# Fitting an antibody Fv to a strand-and-loop face of NFATC1

A histidine on one strand of bovine NFATC1 (nuclear factor of activated T-cells, cytoplasmic 1) is the landmark of this site. Its ring can both pack against other side chains and form hydrogen bonds, and it shares the surface with a mix of charged, polar and aliphatic residues.

Target sequence: PSLPALDWQLPSHSGPYELRIEVQPKSHHRAHYETEGSRGAVKASAGGHPSVQLHGYVESEPLTLQLFIGTADDRLLRPHAFYQVHRITGKTVSTASHEAVVCSTKVLEIPLLPENNMRATIDCAGILKLRNSDIELRKGETDIGRKNTRVRLVFRVHIPQPNGRTLSLQVASNPIECSQRSA

Starting Fv: VH: QVQLQESGPGLVKPSETLSLTCTVSGGSISSYYVHWVRQAPGKGLEWLGVIYYSGSTDYNTPFTSRLTISVDTSKNQFSLKLSSVTAADTAVYYCARGPRYDWSGYFDYWGQGTLVTVSS VL: EIVLTQSPDFQSVTPKEKVTITCRASQSIGSSIHWYQQKPDQSPKLLIKYASQSFSGIPSRFSGSGSGTDFTLTINSLEAEDAATYYCHQSSSLPYTFGQGTKLEIK

Predicted structure:
Amino acid sequence: PSLPALDWQLPSHSGPYELRIEVQPKSHHRAHYETEGSRGAVKASAGGHPSVQLHGYVESEPLTLQLFIGTADDRLLRPHAFYQVHRITGKTVSTASHEAVVCSTKVLEIPLLPENNMRATIDCAGILKLRNSDIELRKGETDIGRKNTRVRLVFRVHIPQPNGRTLSLQVASNPIECSQRSA
Amino acid sequence: QVQLQESGPGLVKPSETLSLTCTVSGGSISSYYVHWVRQAPGKGLEWLGVIYYSGSTDYNTPFTSRLTISVDTSKNQFSLKLSSVTAADTAVYYCARGPRYDWSGYFDYWGQGTLVTVSS
Amino acid sequence: EIVLTQSPDFQSVTPKEKVTITCRASQSIGSSIHWYQQKPDQSPKLLIKYASQSFSGIPSRFSGSGSGTDFTLTINSLEAEDAATYYCHQSSSLPYTFGQGTKLEIK
């Protein structure tokens, strides 16, 4: 059984479950190119880092929270053509994470642990800007990367059900402006 | 039926590089993480590291400078290289897998193990 | 790193008796502990995942319990084929660690 494609529109709640962003990111985060030094992890608007919680889950098994960078200005939420999530590591980062690639989109995998009430602090995620020369545009997209600088953090969780099916939830953050020029 | 099988030389000289391959059959490689675990003769189990489908890795702290784990997704093969070996690296080496999507971290299938002896 | 301490290191047991093996973690790991059986010259075999969830195909005489720091593997009515070394394994944080093992022998 395959999981939903990253451009598939998914609800933030279903049945007893709700995936919710408890602490939103700041409205601005300067992204970096791969050849530059990291600009650090995305911060929260009130200080600290964003946080995400799965409500209604009462089982003892951990789940995986997926994170990727999505569009902010498109009619549909989809992976952003010009920005990717970047894994932040180090002694100041308390949240474990793994990178994966799904159909050319980087996805950060983050544990949701029952011992933490299925809540994760997102101190492990930065935003990488792809160079326009390194991007193959999708059908119908144009090379407007300098103008397409707003993103959202997109979170997903896939919850195994007793009947063998999987229930998938998605929530997107408030928009984040990634360019200093637009300020 | 899921099967994992380790292969490689059973004897390695001190200071050289130990090199092993794990071949995985049965099941989608993208649904699992592959781990390496070793067991010195008469001793317990020691986790060495994990490789994710993306090629990213995490290693146990003592091995971060000597260990390389890699994947060839076209062959469903995983490789382990441990450089600068000593007699302390003599062990049975196992590859094992765990499910990707539930962060359980348990190892549901293990290879048979292959003994590697480090000796002059 | 999280240290797992098993008790006992060794136990000689009579068939059909109840056997209890404990595993204590150096810090809370919730229910992220797993139990393996390793018979001589064989690779480990998963018995119990997440403290208490039996893996597919495992005999019902094997059960697990506990949360936080104290965990127990129980074999109700031991059979001769259960002679083996048993390991607990935590997956709460990297690096993953194992207990030192508990060897069971049949009298």

Everything said here about structure and binding is computed, with no measurement behind it. Antibody residues carry H: for the heavy chain or L: for the light chain, and are numbered sequentially along each. Residues without a prefix, like that histidine, H98, belong to the target. Each variant is built on the incumbent, meaning the best design so far. At first that is the starting Fv, which cannot be placed on the target with confidence.

## The CDR3 loops and their neighbours

When introduced into this binder, H:P99→Y/L:S91→H has no predicted effect on binding. The mutations put a tyrosine in place of a rigid proline in CDR-H3 and a histidine in place of a small serine in CDR-L3. Rings offer more surface to pack with, but the Fv still has no reliable pose, and the starting design stays.

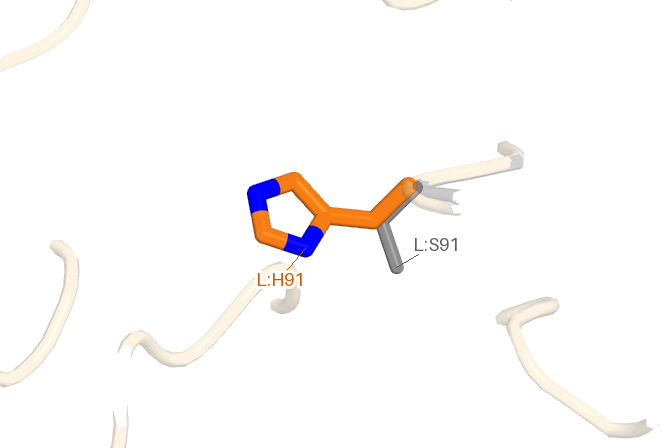
L:S91→H is shown with the old binder laid onto the new pose, the old side chain gray and the new one orange; target residues, blue in these close-ups, are too distant to appear. Throughout, dashed lines are the polar contacts of just the one model drawn; only those that persist from model to model count as bonds in the text.

Our model suggests that H:Y33→H/H:P99→Y does not affect recognition of the target. The same CDR-H3 tyrosine now comes with a smaller, more polar ring in CDR-H1. Neither this variant nor the incumbent docks convincingly, so there are no contacts to compare, and both mutations are dropped.

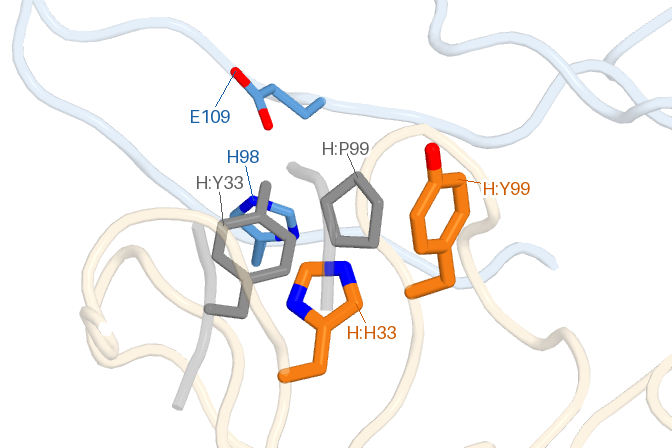
H:Y33→H/H:P99→Y is shown with target residues H98 and E109.

Summary for H:W103→Q: a neutral change, as computed. A large indole in CDR-H3 gives way to a flexible amide, and the placement remains uncertain. The tryptophan stays, though a tie between two poorly placed designs says little about what it could contribute in a settled interface.

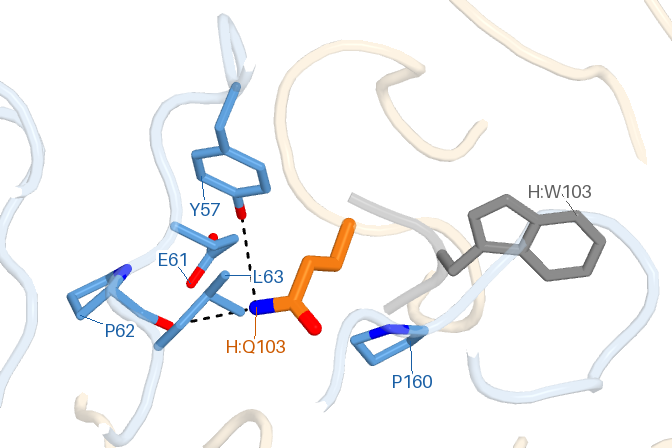
H:W103→Q is shown near target Y57, E61, P62, L63 and P160, with the old binder laid onto the new pose.

The short version for H:P99→Y/H:Y101→T: likely no change in predicted binding. CDR-H3 gains a tyrosine at one position and gives one up for a short threonine further along. Moving the ring this way yields no dependable pose, and the variant is set aside.

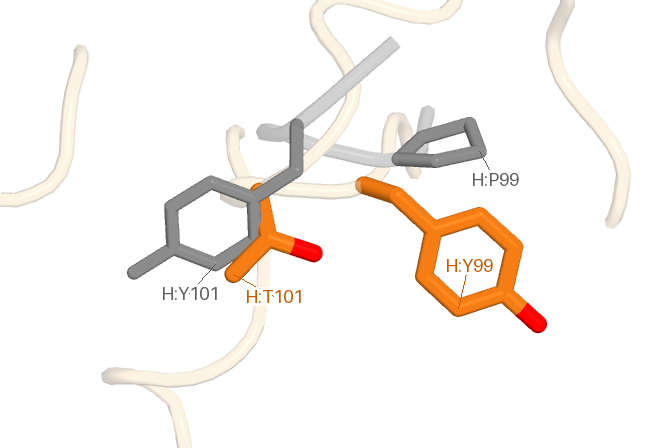
H:P99→Y/H:Y101→T is shown with the old binder overlaid on the new pose and no target residue close enough to draw.

Here's what H:V50→W/H:P99→Y does to this binder: it leaves modelled affinity as poor as before. A bulky tryptophan replaces valine in CDR-H2, alongside the CDR-H3 tyrosine, and the Fv again fails to settle. Despite the tie, this variant becomes the incumbent, so both mutations are carried forward without any contact to recommend them.

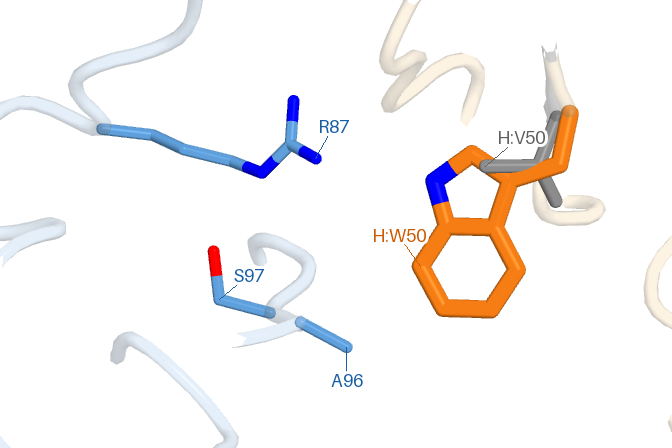
H:V50→W is shown near target R87, A96 and S97, with the old binder laid onto the new pose.

In the H:W50→V/L:S91→W variant, predicted recognition of the target is equal to that of the incumbent. This restores the CDR-H2 valine and puts a tryptophan in CDR-L3. Neither arrangement gives a trustworthy complex, so the incumbent keeps H:W50 and L:S91.

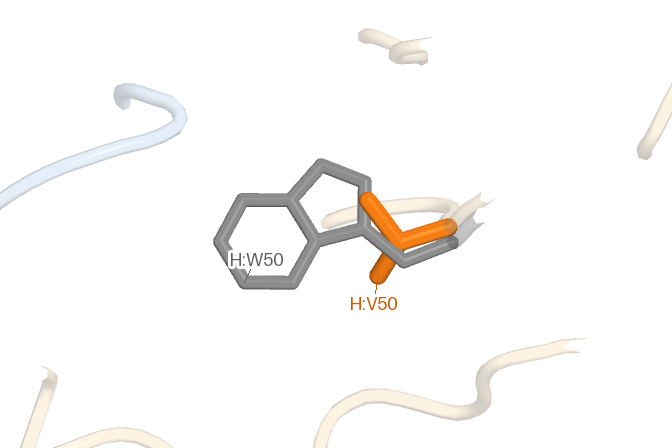
H:W50→V is shown with the old binder overlaid on the new pose and no target residue within drawing range.

When introduced into this binder, H:S104→R/L:Q53→K/L:S91→Y greatly improves predicted binding. Where the incumbent has no definite pose, this variant has contacts we can read. In CDR-H3, H:R104 forms a salt bridge with E115, hydrogen bonds to the backbone of S60 and lies against P62. In CDR-L3, L:Y91 rests on L113 and hydrogen bonds to E115. L:K53, in CDR-L2, makes no consistent contact.

The chemistry looks complementary. Arginine brings reach and positive charge that serine lacks, while tyrosine can cover a leucine and still offer a hydroxyl to a carboxylate. Having both chains meet at E115 plausibly anchors the Fv, but the mutations arrive together, so none can claim the gain alone. All three pass into the new incumbent.

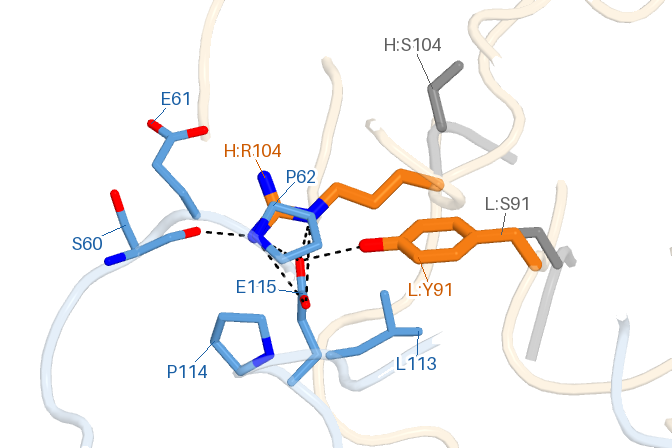
H:S104→R/L:S91→Y is shown with target S60, E61, P62, L113, P114 and E115.

## CDR-H2 and the light-chain loops

Our model suggests that H:S56→D/L:Y96→W severely hinders recognition of the target. In the incumbent, H:S56 of CDR-H2 only grazes R87, H98 and E99, and L:Y96 of CDR-L3 brushes A96. With an added charge at one site and a larger ring at the other, the defined pose disappears. Either mutation could be responsible, and neither is kept.

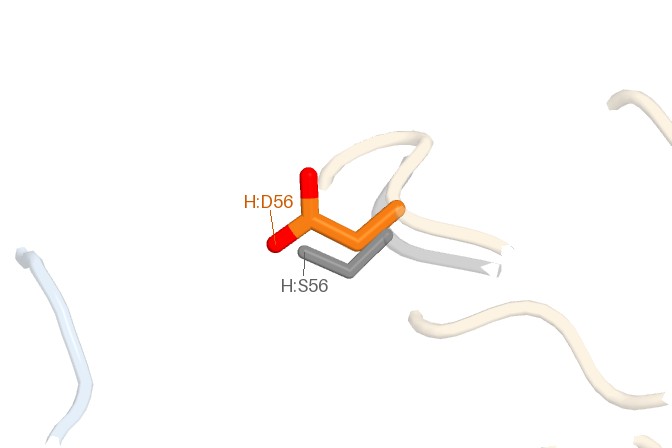
H:S56→D is shown with the old binder laid onto the new pose and no target residue near enough to appear.

Summary for H:S56→D alone: a large predicted setback. The Fv again loses its reliable placement, so the aspartate is enough to do that without the light-chain tryptophan. You might expect nearby R87 to welcome an acid, but E99 is a neighbour too. Repulsion from that glutamate, or the cost of partly burying a charge, is a reasonable guess. The serine stays.

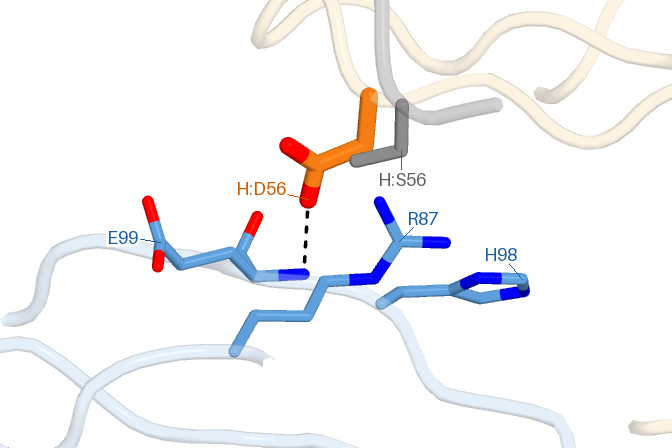
H:S56→D is shown with target R87, H98 and E99.

The short version for L:Y50→S: likely better binding, according to the prediction. The CDR-L2 tyrosine makes only glancing contact with E115, whereas the serine hydrogen bonds to it. Elsewhere, L:Y91 now packs against E115 and H:S56 gains a hydrogen bond to the E99 backbone, while H:R100 loses its packing on H98 and L:S93 its packing on S94.

My reading is that the shorter side chain puts a hydroxyl where the glutamate can use it, and that the Fv shifts a little in response. This variant becomes the incumbent.

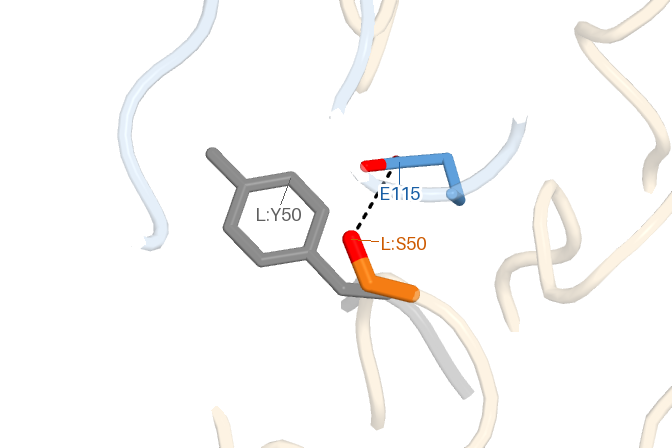
L:Y50→S is shown beside target E115.

Here's what L:S32→N/L:S92→Y does to this binder: it lowers the expected affinity. In CDR-L1, L:S32 skims E115 and N116, and its replacement hydrogen bonds to N116. In CDR-L3, L:S92 hardly reaches S94, and the much larger tyrosine still only grazes S94 and N116.

The packing of H:R100 on H98 and of L:S93 on S94 returns, but the hydrogen bonds from L:S50 to E115 and from H:S56 to the E99 backbone vanish. That looks like a partial reversal of the previous shift, with the new bond to N116 failing to pay for it. The two mutations cannot be judged separately here, and both are discarded.

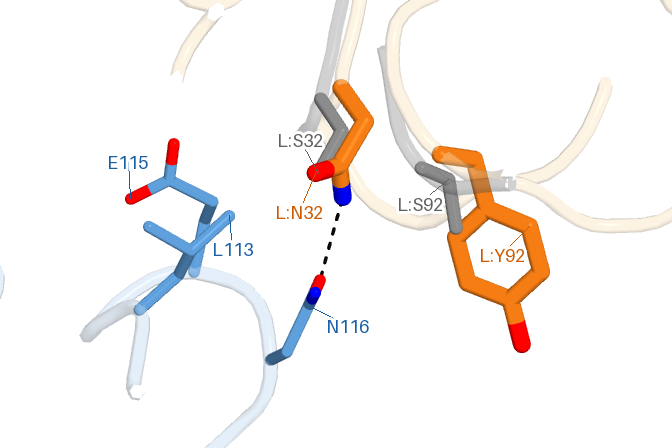
L:S32→N/L:S92→Y is shown with target L113, E115 and N116.

## Around R87, S94 and E99

In the H:T57→Q variant, modelled recognition of the target is improved over the incumbent. This CDR-H2 position hydrogen bonds to R87 through its backbone both before and after, so the contacts do not explain the gain. Removing a beta-branched side chain might let the loop sit more comfortably, but that is speculation. The glutamine is carried forward.

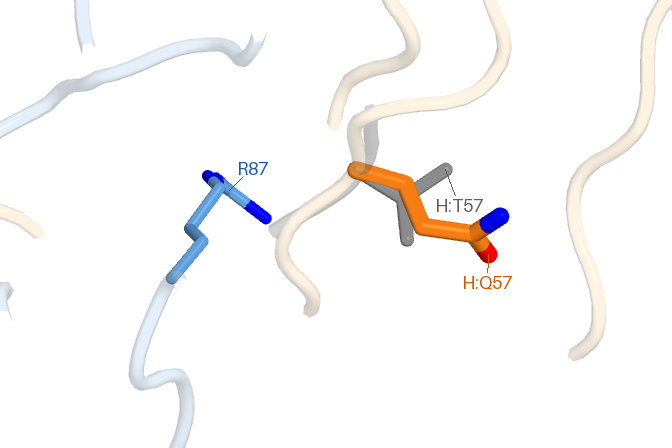
H:T57→Q is shown beside target R87.

When introduced into this binder, H:S56→D/L:S32→N sharply impairs computed binding. By now H:S56 is well seated, packing against R87 and H98 and hydrogen bonding to the E99 backbone, while L:S32 lightly touches L113, E115 and N116. The variant has no credible pose. The aspartate is a natural suspect given its earlier behaviour, though the asparagine may add to the damage. The incumbent stands.

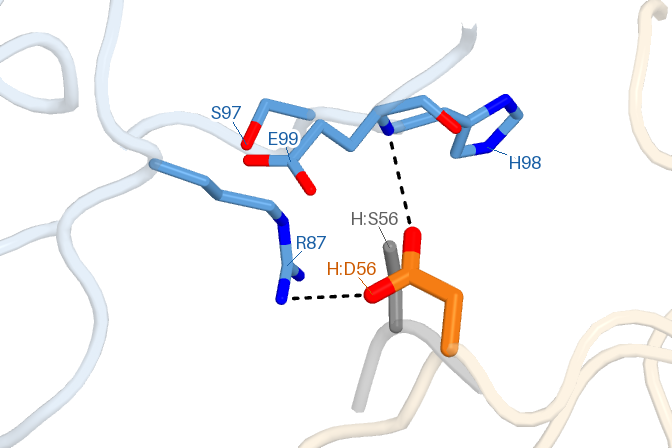
H:S56→D is shown among target R87, S97, H98 and E99.

Our model suggests that H:S56→D/H:G105→A hinders recognition of the target. This time a pose survives. H:D56 keeps the serine's packing on R87 and its bond to the E99 backbone, but no longer lies against H98. Position H:105, in CDR-H3, has no lasting target contact as either glycine or alanine.

Further off, H:R100 gains a hydrogen bond to H98, while H:Y33 loses its packing on that histidine and L:S50 loses its bond to E115. Those losses on both chains may account for the decline, and neither mutation is retained.

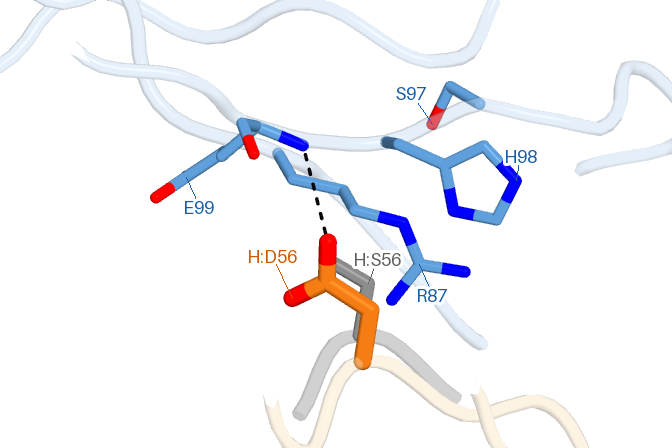
H:S56→D is shown with target R87, S97, H98 and E99 around it.

Summary for L:L94→Y: a major setback in the prediction. The CDR-L3 leucine nestles against the target's S94 and A96, and its backbone hydrogen bonds to the backbone of S94. With tyrosine there, the Fv can no longer be placed confidently. Backbone pairing needs a close approach, and a longer, rigid ring probably does not fit at that distance. The leucine stays.

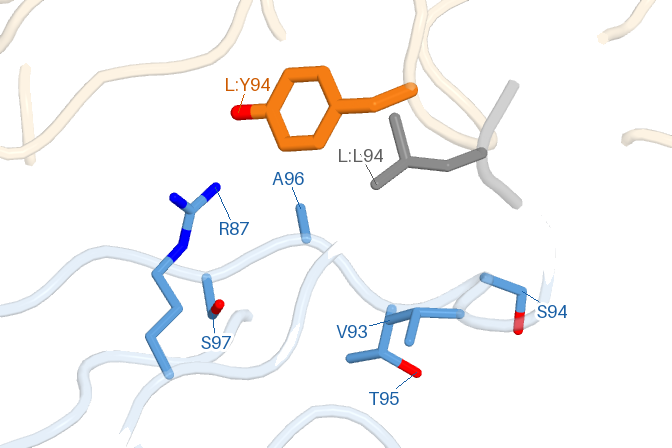
L:L94→Y is shown with target R87 and the stretch from V93 to S97.

The short version for H:S56→D, alone on this incumbent: likely worse binding, as modelled. Like the serine, the aspartate packs against R87 and H98 and hydrogen bonds to the E99 backbone. However, its negative charge now sits close to that of E99, and H:Y33 loses its packing on H98. This supports the idea that charge repulsion works against aspartate here, even when the local contacts are preserved. The mutation is rejected.

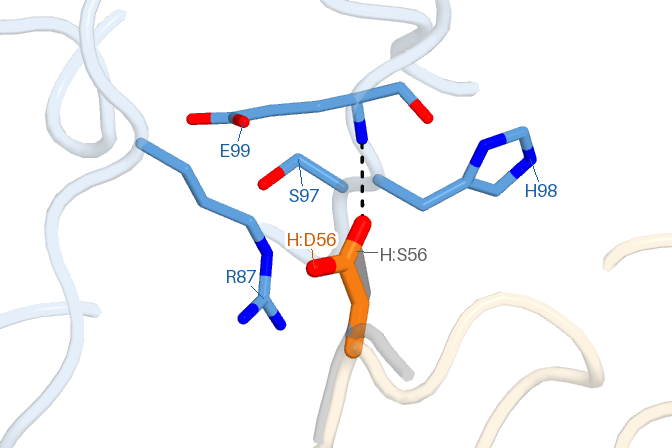
H:S56→D is shown next to target R87, S97, H98 and E99.

## The whole interface

The best design overall is the incumbent that emerges with H:T57→Q. Relative to the start, it carries H:V50→W/H:T57→Q/H:P99→Y/H:S104→R/L:Y50→S/L:Q53→K/L:S91→Y. It is predicted to bind far better than the starting Fv, with moderate confidence in the modelled interface.

Final Fv: VH: QVQLQESGPGLVKPSETLSLTCTVSGGSISSYYVHWVRQAPGKGLEWLGWIYYSGSQDYNTPFTSRLTISVDTSKNQFSLKLSSVTAADTAVYYCARGYRYDWRGYFDYWGQGTLVTVSS VL: EIVLTQSPDFQSVTPKEKVTITCRASQSIGSSIHWYQQKPDQSPKLLIKSASKSFSGIPSRFSGSGSGTDFTLTINSLEAEDAATYYCHQYSSLPYTFGQGTKLEIK

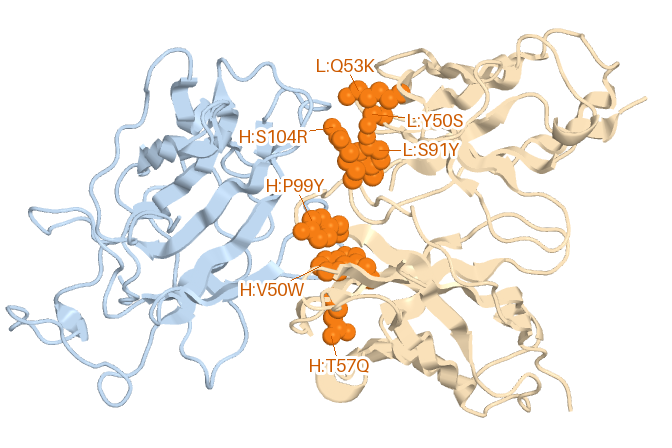
The final complex is shown with the target pale blue, the binder pale orange and the side chains that differ from the start as orange spheres.

The predictions favour a binder that surrounds E115 with complementary partners. That means a long cation at H:104, which also reaches S60 and P62, a hydroxyl-bearing ring at L:91, which also covers L113, and a small hydrogen-bond donor at L:50. Of these, only the serine's benefit is isolated by a single mutation.

Around H98, the modelled interface relies on residues present from the start. H:Y33 and H:Y52 pack against the histidine, and H:Y33 also hydrogen bonds to it. H:R100 lies against it while forming a salt bridge with E109. The broad ring of H:W103 covers A96 to H98 and E109 to P111, and that residue also hydrogen bonds to T64, where H:Y101 rests. The case for aromatics and a cation here comes from contacts, since none is mutated in a settled pose.

At R87, the favoured design offers a salt bridge from H:D58 and a backbone hydrogen bond from H:57, where glutamine fares better than threonine. It keeps a small, neutral serine at H:56 and a leucine at L:94 against S94 and A96, while framework residue H:T61 touches K91.

The predictions argue against an acid at H:56 beside E99, a tyrosine at L:94 or L:50, and the paired enlargement of L:S32 and L:S92. They favour preserving the hydrogen bonds to E115 and the target's backbone over adding bulk at the edge of the interface.